The target is a pentapeptide repeat-containing protein from Chlorogloea sp. CCALA 695.

Target sequence: MYVDTNHLKETCLLEQEIDSLNSPIHFPRANLASIHLYGAYLVTAKLSAANLSGANLSQAILSCGDLSNANLIGANLSGAYLQKANIQKANLIATNLSNAELESANM

Starting minibinder sequence: MKKRRKEIFEIFKEIIEKNFPENKEIFEAFEEFYDKILEADSPEEVSSIAKKFVKEIKKSTDHDDIFLFLIFLFARYILIIFKLKK

The predicted pose of the binder on its target:
């Protein structure tokens, strides 16, 4: 069975166990412009100040992620899961957030 | 277990192709990484293999933040399989 991403979209707690294995997604200030990450599982990812301009993050699972100060100019976040994510001070000019789930996101 | 790893590998081959179209060198590097991950028997081995592979990439050529990101993302998907132990 493939990992059921629907179950994983709604819980930050499983990621605490995975982080104990010392394999976090930790890429602050990374240059990820135009990255193709449709539907990617990125729960709790640390992407503060990353360049995500033009990125395809449609349907990406970014719950509890840190996107603070990220450059999201022109990024596609349509249908993305951003519950409890930190988006403070991100640049959202021309960002597509249609149907994104932003419950409890810090904006 | 290994069947799930292969399914994740196939997903990431598509992701690699979208991010690095027609880049044989990057694709071969990812396949080499997968071969090592396939033999891992514990989460600790997965993490160790990923860290070692990244170190090797950084020594040999200019690295791309996107490729390094995808390597760690793949490793994280594999680690999830270990936690699901069924």
């Amino acid at each position: 069975m493939y990992v059921d991403t629907n179950h994983l979209k709604e819980t930050c707690l499983l990621e605490q166990e995975i982080d104990s294995l010392n394999s976090p997604i930790h890429f602050p200030r990374a240059n990820l412009a135009s990255i193709h990450l449709y539907g990617a599982y990125l729960v709790t990812a640390k992407l503060s100040a990353a360049n995500l301009s033009g990125a395809n993050l449609s349907q990406a699972i970014l719950s509890c992620g840190d996107l603070s100060n990220a450059n999201l100019i022109g990024a596609n976040l349509s249908g993305a899961y951003l519950q409890k994510a930190n988006i403070q001070k991100a640049n959202l000019i021309a960002t597509n957030l249609s149907n994104a789930e932003l419950e409890s996101a810090n904006m | 277990m290994k069947k799930r790893r292969k399914e994740i590998f196939e997903i990431f081959k598509e992701i690699i192709e979208k991010n690095f179209p027609e880049n044989k060198e990057i694709f071969e590097a990812f396949e080499e990484f997968y071969d090592k991950i396939l033999e891992a028997d514990s989460p600790e081995e997965v993490s160790s293999i990923a860290k070692k592979f990244v170190k090797e990439i950084k020594k040999s050529t200019d690295h791309d933040d996107i490729f390094l990101f995808l390597i760690f993302l793949f490793a994280r998907y594999i680690l999830i399989i270990f936690k699901l132990k069924k």

All structures and binding outcomes here were predicted by computation, and none was measured.

## Candidate 1: P43E/L68A

On a quick pass, P43E/L68A seemed neutral for predicted binding. In the binder's helix 3, P43 had rested against target L21, whereas glutamate only grazed L21 and N22. In helix 4, alanine at 68 still reached target F27, suggesting that this contact did not need leucine's full length. The starting design remained the running best.

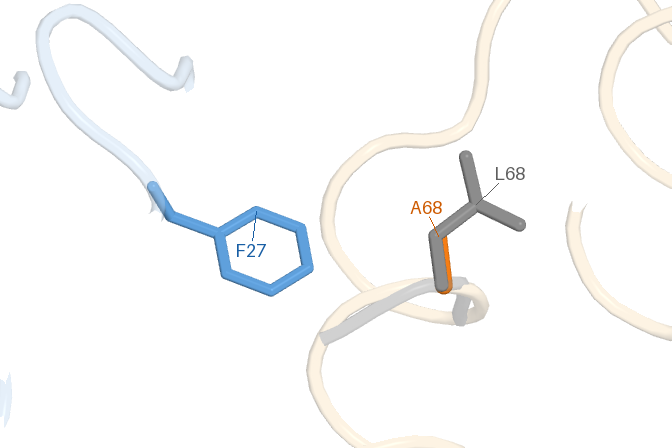
L68A beside target F27, with the old side chain in gray, the new one in orange and the target in blue. The close-ups each come from a single predicted structure, whose polar contacts are dashed; the text follows the consensus of the predictions, so the two can differ.

## Candidate 2: N19L/Y77L

Under N19L/Y77L, the predicted interface became far weaker, and the edits were dropped. Binder N19, in helix 1, had hydrogen-bonded to the backbone of target H36, and Y77, in helix 4, to that of target Y41. Leucine's side chain can make neither bond. Losing those anchors may explain why the binder could no longer be placed reliably, though the two effects could not be separated.

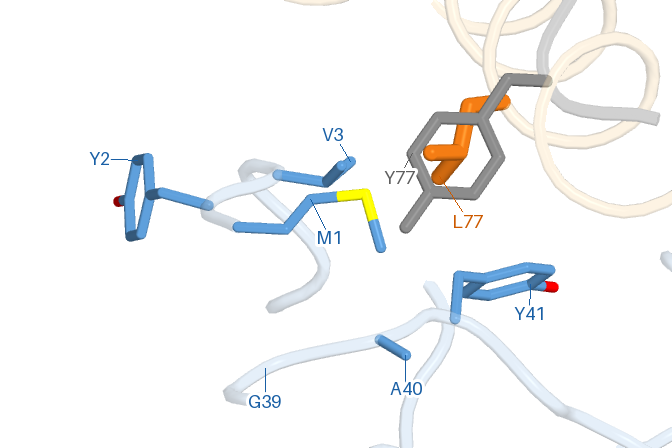
Y77L with target M1, Y2, V3, G39, A40 and Y41.

## Candidate 3: Y77E/K83L

The Y77E/K83L variant lost predicted affinity and was set aside. Glutamate at 77 only brushed target Y41, giving up the tyrosine's packing and backbone hydrogen bond. Farther along helix 4, leucine at 83 still lay against target E17 and L21, but could not reproduce lysine's salt bridge to E17. Either loss could have accounted for the decline.

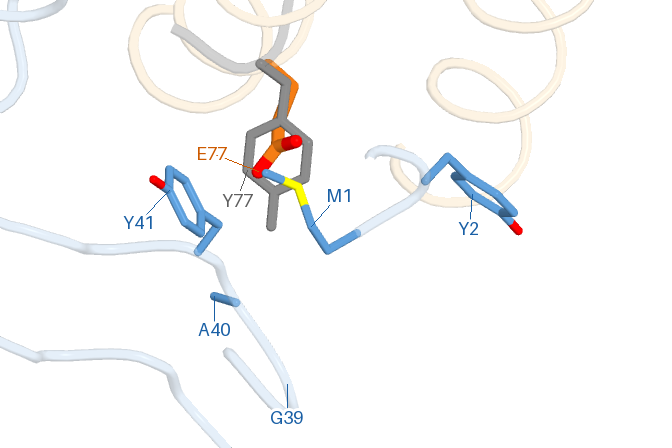
Y77E near target G39, A40 and Y41.

## Candidate 4: L73F/R76H

A first look at L73F/R76H suggested severe harm to predicted binding, so neither edit was kept. Binder R76 had formed a salt bridge with target E15 and hydrogen bonds to T44 and the V43 backbone. The shorter, usually neutral histidine merely packed against target I18 and I25. Phenylalanine at 73 added target A40 and Y41 to leucine's contacts with I25 and L42, while binder Y77 lost its hydrogen bond. Extra packing apparently could not replace the polar links.

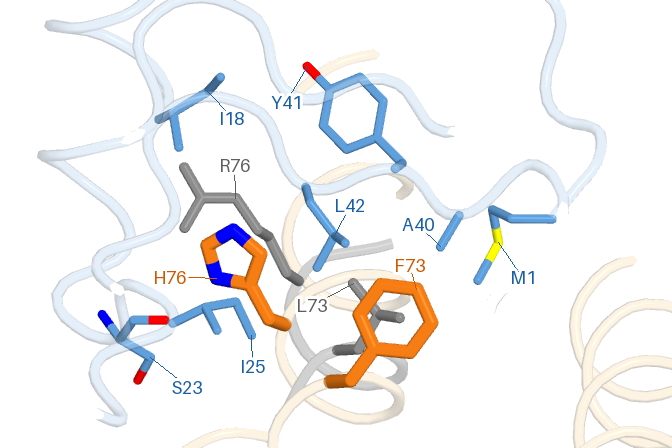
L73F and R76H among target I18, I25, A40, Y41 and L42.

## Candidate 5: F69H/I80L

With F69H/I80L, the modelled interface weakened sharply, leaving no dependable bound arrangement. In the running best, which stayed in place, F69 sat in a hydrophobic patch formed by target I25, F27, L32, I35, L37 and L42. Polar histidine was probably a poor match for that surface. I80L may also have disturbed packing against target V3, I18 and Y41.

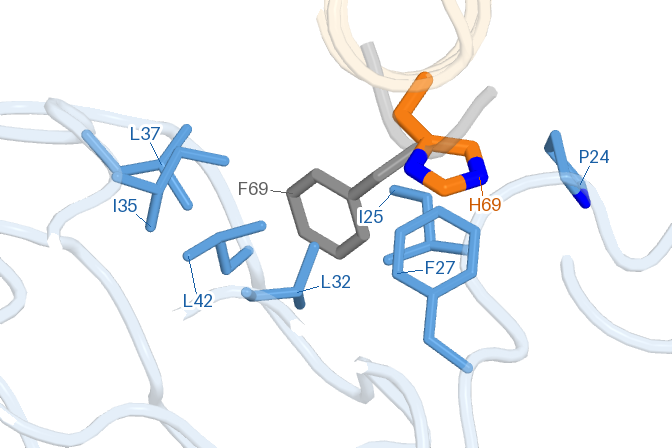
F69H with target I25, F27, L32, I35, L37 and L42.

## Candidate 6: S47K/K51S

The S47K/K51S variant roughly kept its predicted affinity and did not replace the running best. In helix 3, lysine at 47 exchanged serine's hydrogen bond to the target L21 backbone for one to the S20 backbone. Serine at 51 gave up only a glancing contact with target N22. Trading one backbone bond for another plausibly left the balance unchanged.

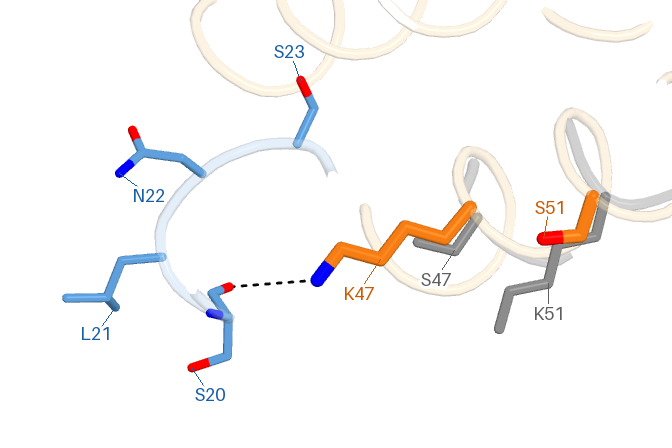
S47K and K51S alongside target S20, L21, N22 and S23.

## Candidate 7: F69I/L73E

On a quick pass, F69I/L73E seemed to hurt predicted binding badly, and the pair was discarded. Binder F69 and L73, a helical turn apart, had both covered target I25 and L42. No trustworthy complex emerged, so the new contacts were unknown. Burying glutamate's charge against this oily surface would likely be costly, and the shorter, branched isoleucine may have fitted poorly too.

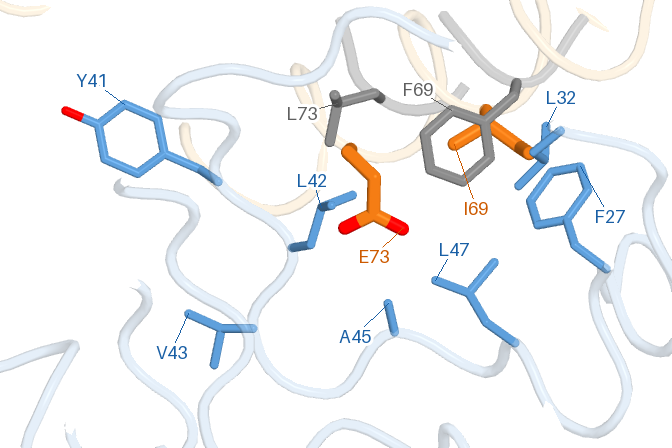
F69I and L73E with target F27, L32, Y41, L42 and L47.

## Candidate 8: N19P/S47N

Under N19P/S47N, the computed interface became much weaker, and the starting design stood. Proline at 19 lost asparagine's hydrogen bond and packing with target H36, and neighboring binder K18 also let go of H36. Proline lacks a backbone NH and may have distorted helix 1. Meanwhile, asparagine at 47 touched target S20 instead of bonding to L21, and binder Y77 lost its bond to target Y41.

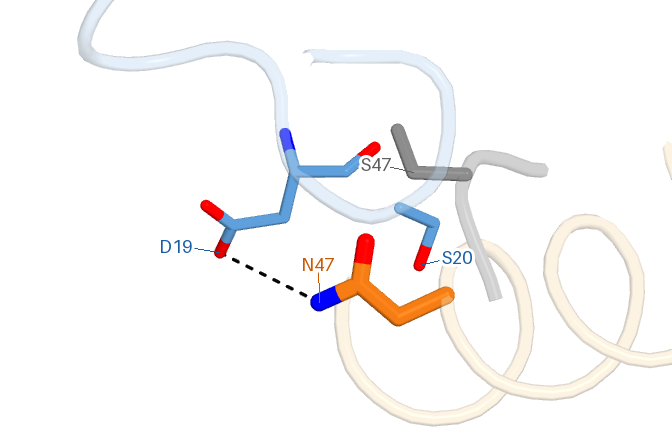
S47N near target D19 and S20, with the old binder overlaid on the new pose.

## Candidate 9: I11K/L79I

The I11K/L79I variant gained predicted affinity and became the running best, carrying both edits forward. Binder I11, in helix 1, had only skimmed target Y2, and lysine made no lasting contact. In helix 4, position 79 moved its packing from target L21 to N22.

The contacts did not explain the gain, since several disappeared: binder S47's bond to target L21, R76's bond to target T44 and K83's packing against target E17.

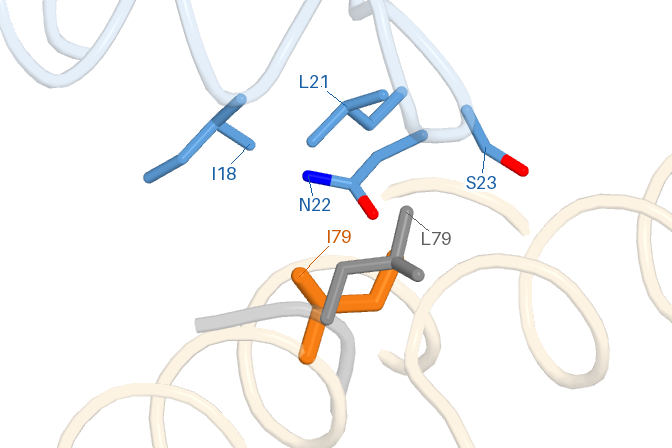
L79I beside target I18, L21, N22 and S23.

## Candidate 10: P43W/Y77W

A first look at P43W/Y77W pointed to much poorer predicted binding, and the edits went no further. Tryptophan at 43 packed against target P24, where proline had just grazed N22. Tryptophan at 77 reached target M1 and Y41 but lacked tyrosine's backbone hydrogen bond. The binder shifted, and its F69 lost target I25, perhaps because the bulky rings did not fit the previous arrangement.

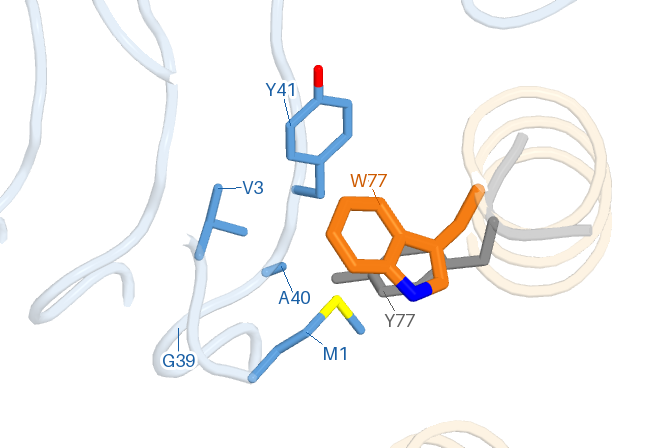
Y77W among target M1, V3, G39, A40 and Y41.

## Candidate 11: L73M/K83Y

With L73M/K83Y, the predicted interface grew weaker, so the running best held. Binder L73 had been packing against only target I25, and methionine added L37, A40 and L42. Tyrosine at 83 settled against target I18, which lysine had touched only lightly. These added contacts offered no clear reason for the decline, a reminder that touching more residues need not mean fitting better.

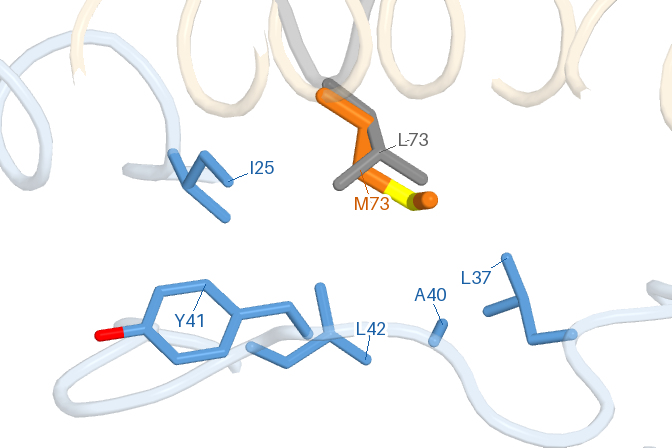
L73M with target I25, L37, A40, Y41 and L42.

## Candidate 12: K51D/L70N

The K51D/L70N variant lost a great deal of predicted affinity and was dropped. Aspartate at 51 lost a faint contact with target N22, while position 70 went from grazing target L37 to grazing I35. Such small differences did not explain the fall. Asparagine, a poorer helix former than leucine, may have unsettled helix 4, or the charge reversal in helix 3 may have mattered.

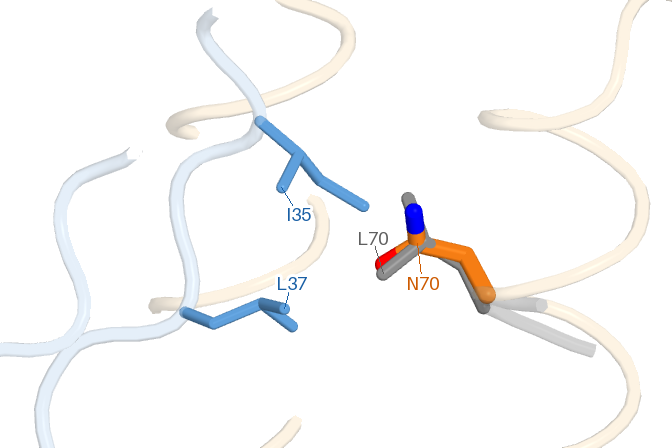
L70N next to target I35 and L37.

## Candidate 13: D65Y/L73I

On a quick pass, D65Y/L73I seemed very damaging to predicted binding, giving no credible placement of the binder. Its D65 had packed against target A30 and hydrogen-bonded to the N31 backbone, an arrangement that bulky tyrosine might not preserve. At 73, isoleucine's branching near the backbone could have spoiled the fit against target I25. Neither edit was retained.

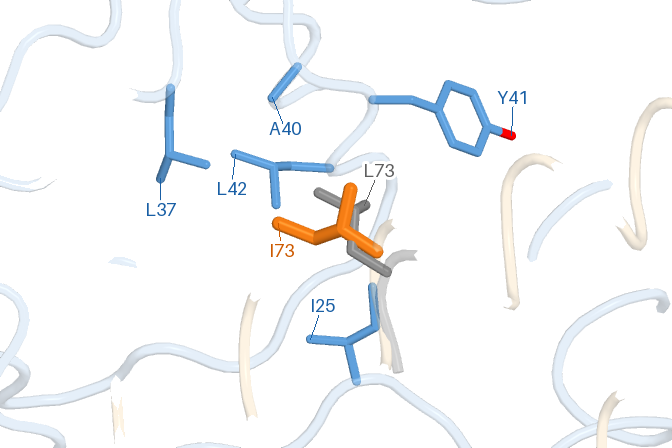
L73I near target I25, L37, A40, Y41 and L42.

## Candidate 14: E44Q/F69N

Under E44Q/F69N, the modelled interface became far weaker, and the pair was set aside. Glutamine at 44, in helix 3, firmed up a marginal contact with target L21. Asparagine at 69, however, retained only target F27 from the broad patch that phenylalanine had covered. The binder moved, and its D65 lost target A30 and N31. A small polar residue probably could not hold this hydrophobic site.

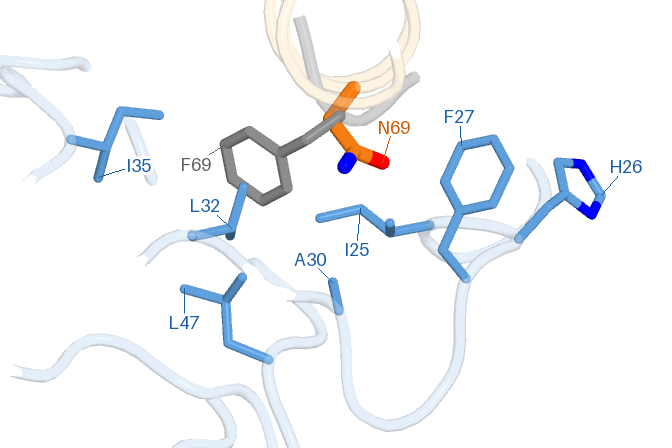
F69N with target I25, F27, A30, L32 and I35.

## Candidate 15: I66P/I79V

The I66P/I79V variant held about the same predicted affinity and was not adopted. Proline at 66 kept target L32 but lost I35, and valine at 79 packed against target L21 instead of N22. Binder R76 gained bonds to the backbones of target S23 and Y41. Proline may have been tolerated because it sat near the start of helix 4, where its missing NH matters less.

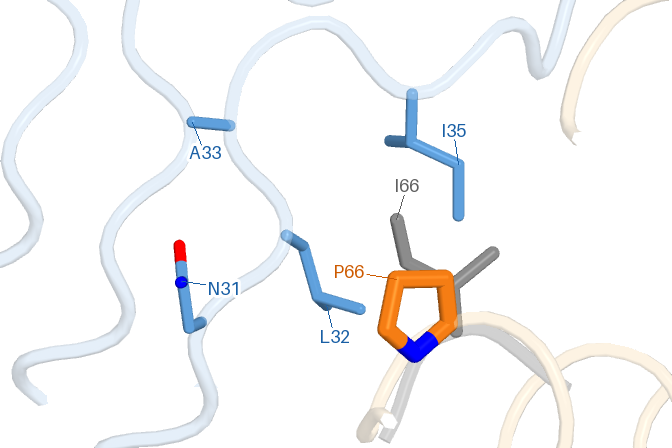
I66P beside target N31, L32, A33 and I35.

## Candidate 16: F69L/L84K

A first look at F69L/L84K indicated better predicted binding, and it became the running best. Leucine at 69 kept target I25, F27, L32 and L37 while releasing I35 and L42. Binder R76 gained hydrogen bonds to the backbones of target S23 and Y41, although these had also appeared in candidate 15 without a net benefit.

A smaller hydrophobic side chain may have let helix 4 sit more comfortably. Position 84 made no stable target contact before or after, but an indirect contribution from L84K could not be excluded.

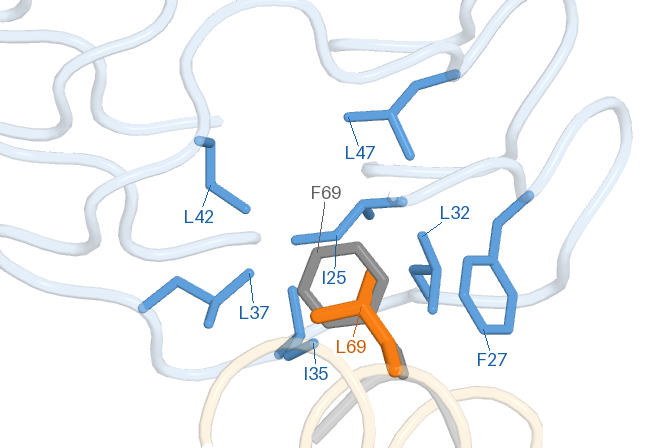
F69L among target I25, F27, L32, I35, L37 and L42.

## Candidate 17: R76I/K83R

With R76I/K83R, the predicted interface weakened greatly, and the running best was unchanged. Isoleucine at 76 packed against target L21, I25 and Y41 but could not make arginine's hydrogen bonds to the S23, Y41 and V43 backbones. Position 83 stayed peripheral, brushing target E17 and S20 instead of L21. As in candidate 4, losing R76's polar links looked the likelier cause.

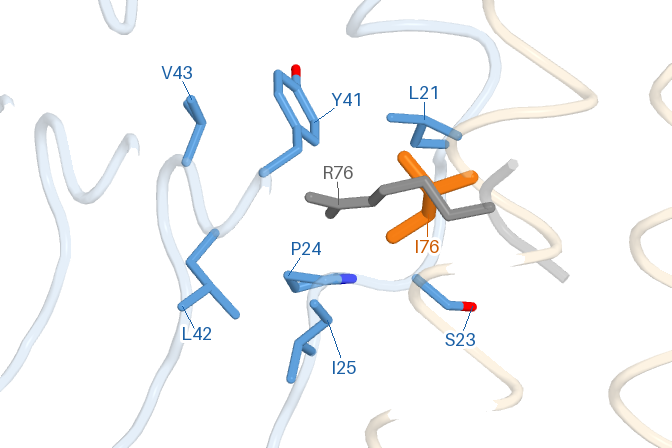
R76I with target L21, S23, I25, Y41 and V43.

## Candidate 18: D65A/L69Y

The D65A/L69Y variant suffered a large loss of predicted affinity and was discarded. Alanine at 65 lost the packing against target A30 and the bond to N31. Tyrosine at 69 kept target F27 and L32 but traded I25 and L37 for L42 and L47. Binder R76 also lost its bonds to target S23 and Y41. The missing anchor, the larger ring with its polar hydroxyl, or both may have been responsible.

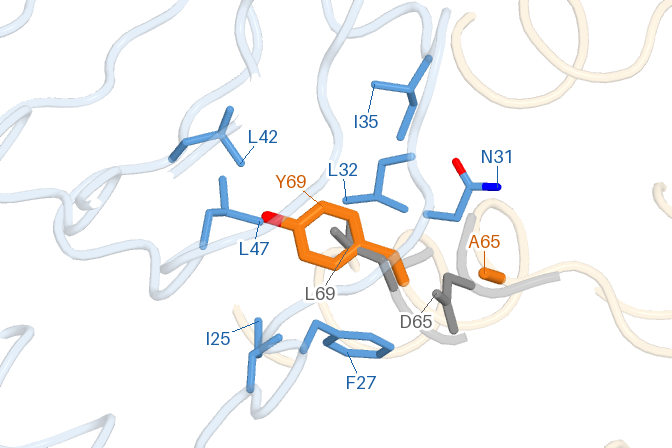
D65A and L69Y near target I25, F27, N31, L32, L42 and L47.

## What this target wants from a binder

The best design overall was candidate 16, carrying I11K/F69L/L79I/L84K. Its predicted binding was far better than the starting design's, and its interface was modelled with confidence.

Final sequence: MKKRRKEIFEKFKEIIEKNFPENKEIFEAFEEFYDKILEADSPEEVSSIAKKFVKEIKKSTDHDDIFLLLIFLFARYIIIIFKKKK

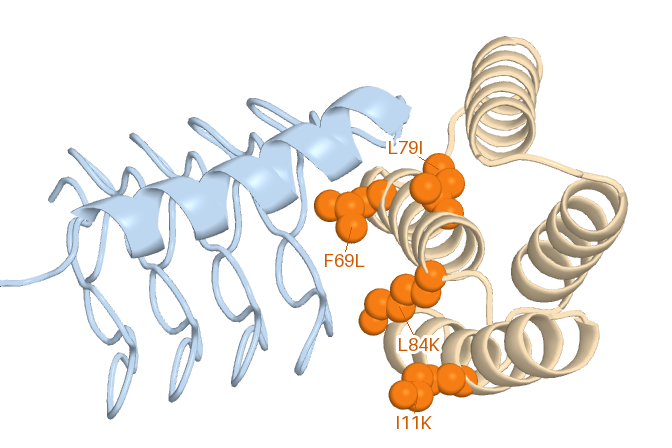
The final complex, with the target in pale blue, the binder in pale orange and the side chains changed by I11K/F69L/L79I/L84K as orange spheres.

The predictions favored a binder whose helix 4 laid hydrophobic side chains across target I25, F27, L32, I35 and L37. Binder L69 sat at the center, supported by I66, L68, F72 and L73. Leucine or phenylalanine suited position 69, while candidates with histidine, asparagine, tyrosine or isoleucine there fared far worse. Every candidate that replaced L73 also lost ground, even with another hydrophobic residue.

Around that patch, the predictions favored side chains able to hydrogen-bond to the target's backbone: binder N19 to target H36, D65 to target N31, Y77 to target Y41, and a long arginine at 76 reaching target S23, Y41 and V43. Binder positions 66, 68 and 79 accepted smaller nonpolar residues, and lysines suited 11 and 84, outside the steady contacts.

Because the edits came in pairs, these single-position preferences remain inferences. Together, they argued against putting polar or charged groups into the hydrophobic center, or giving up backbone hydrogen bonds for extra bulk.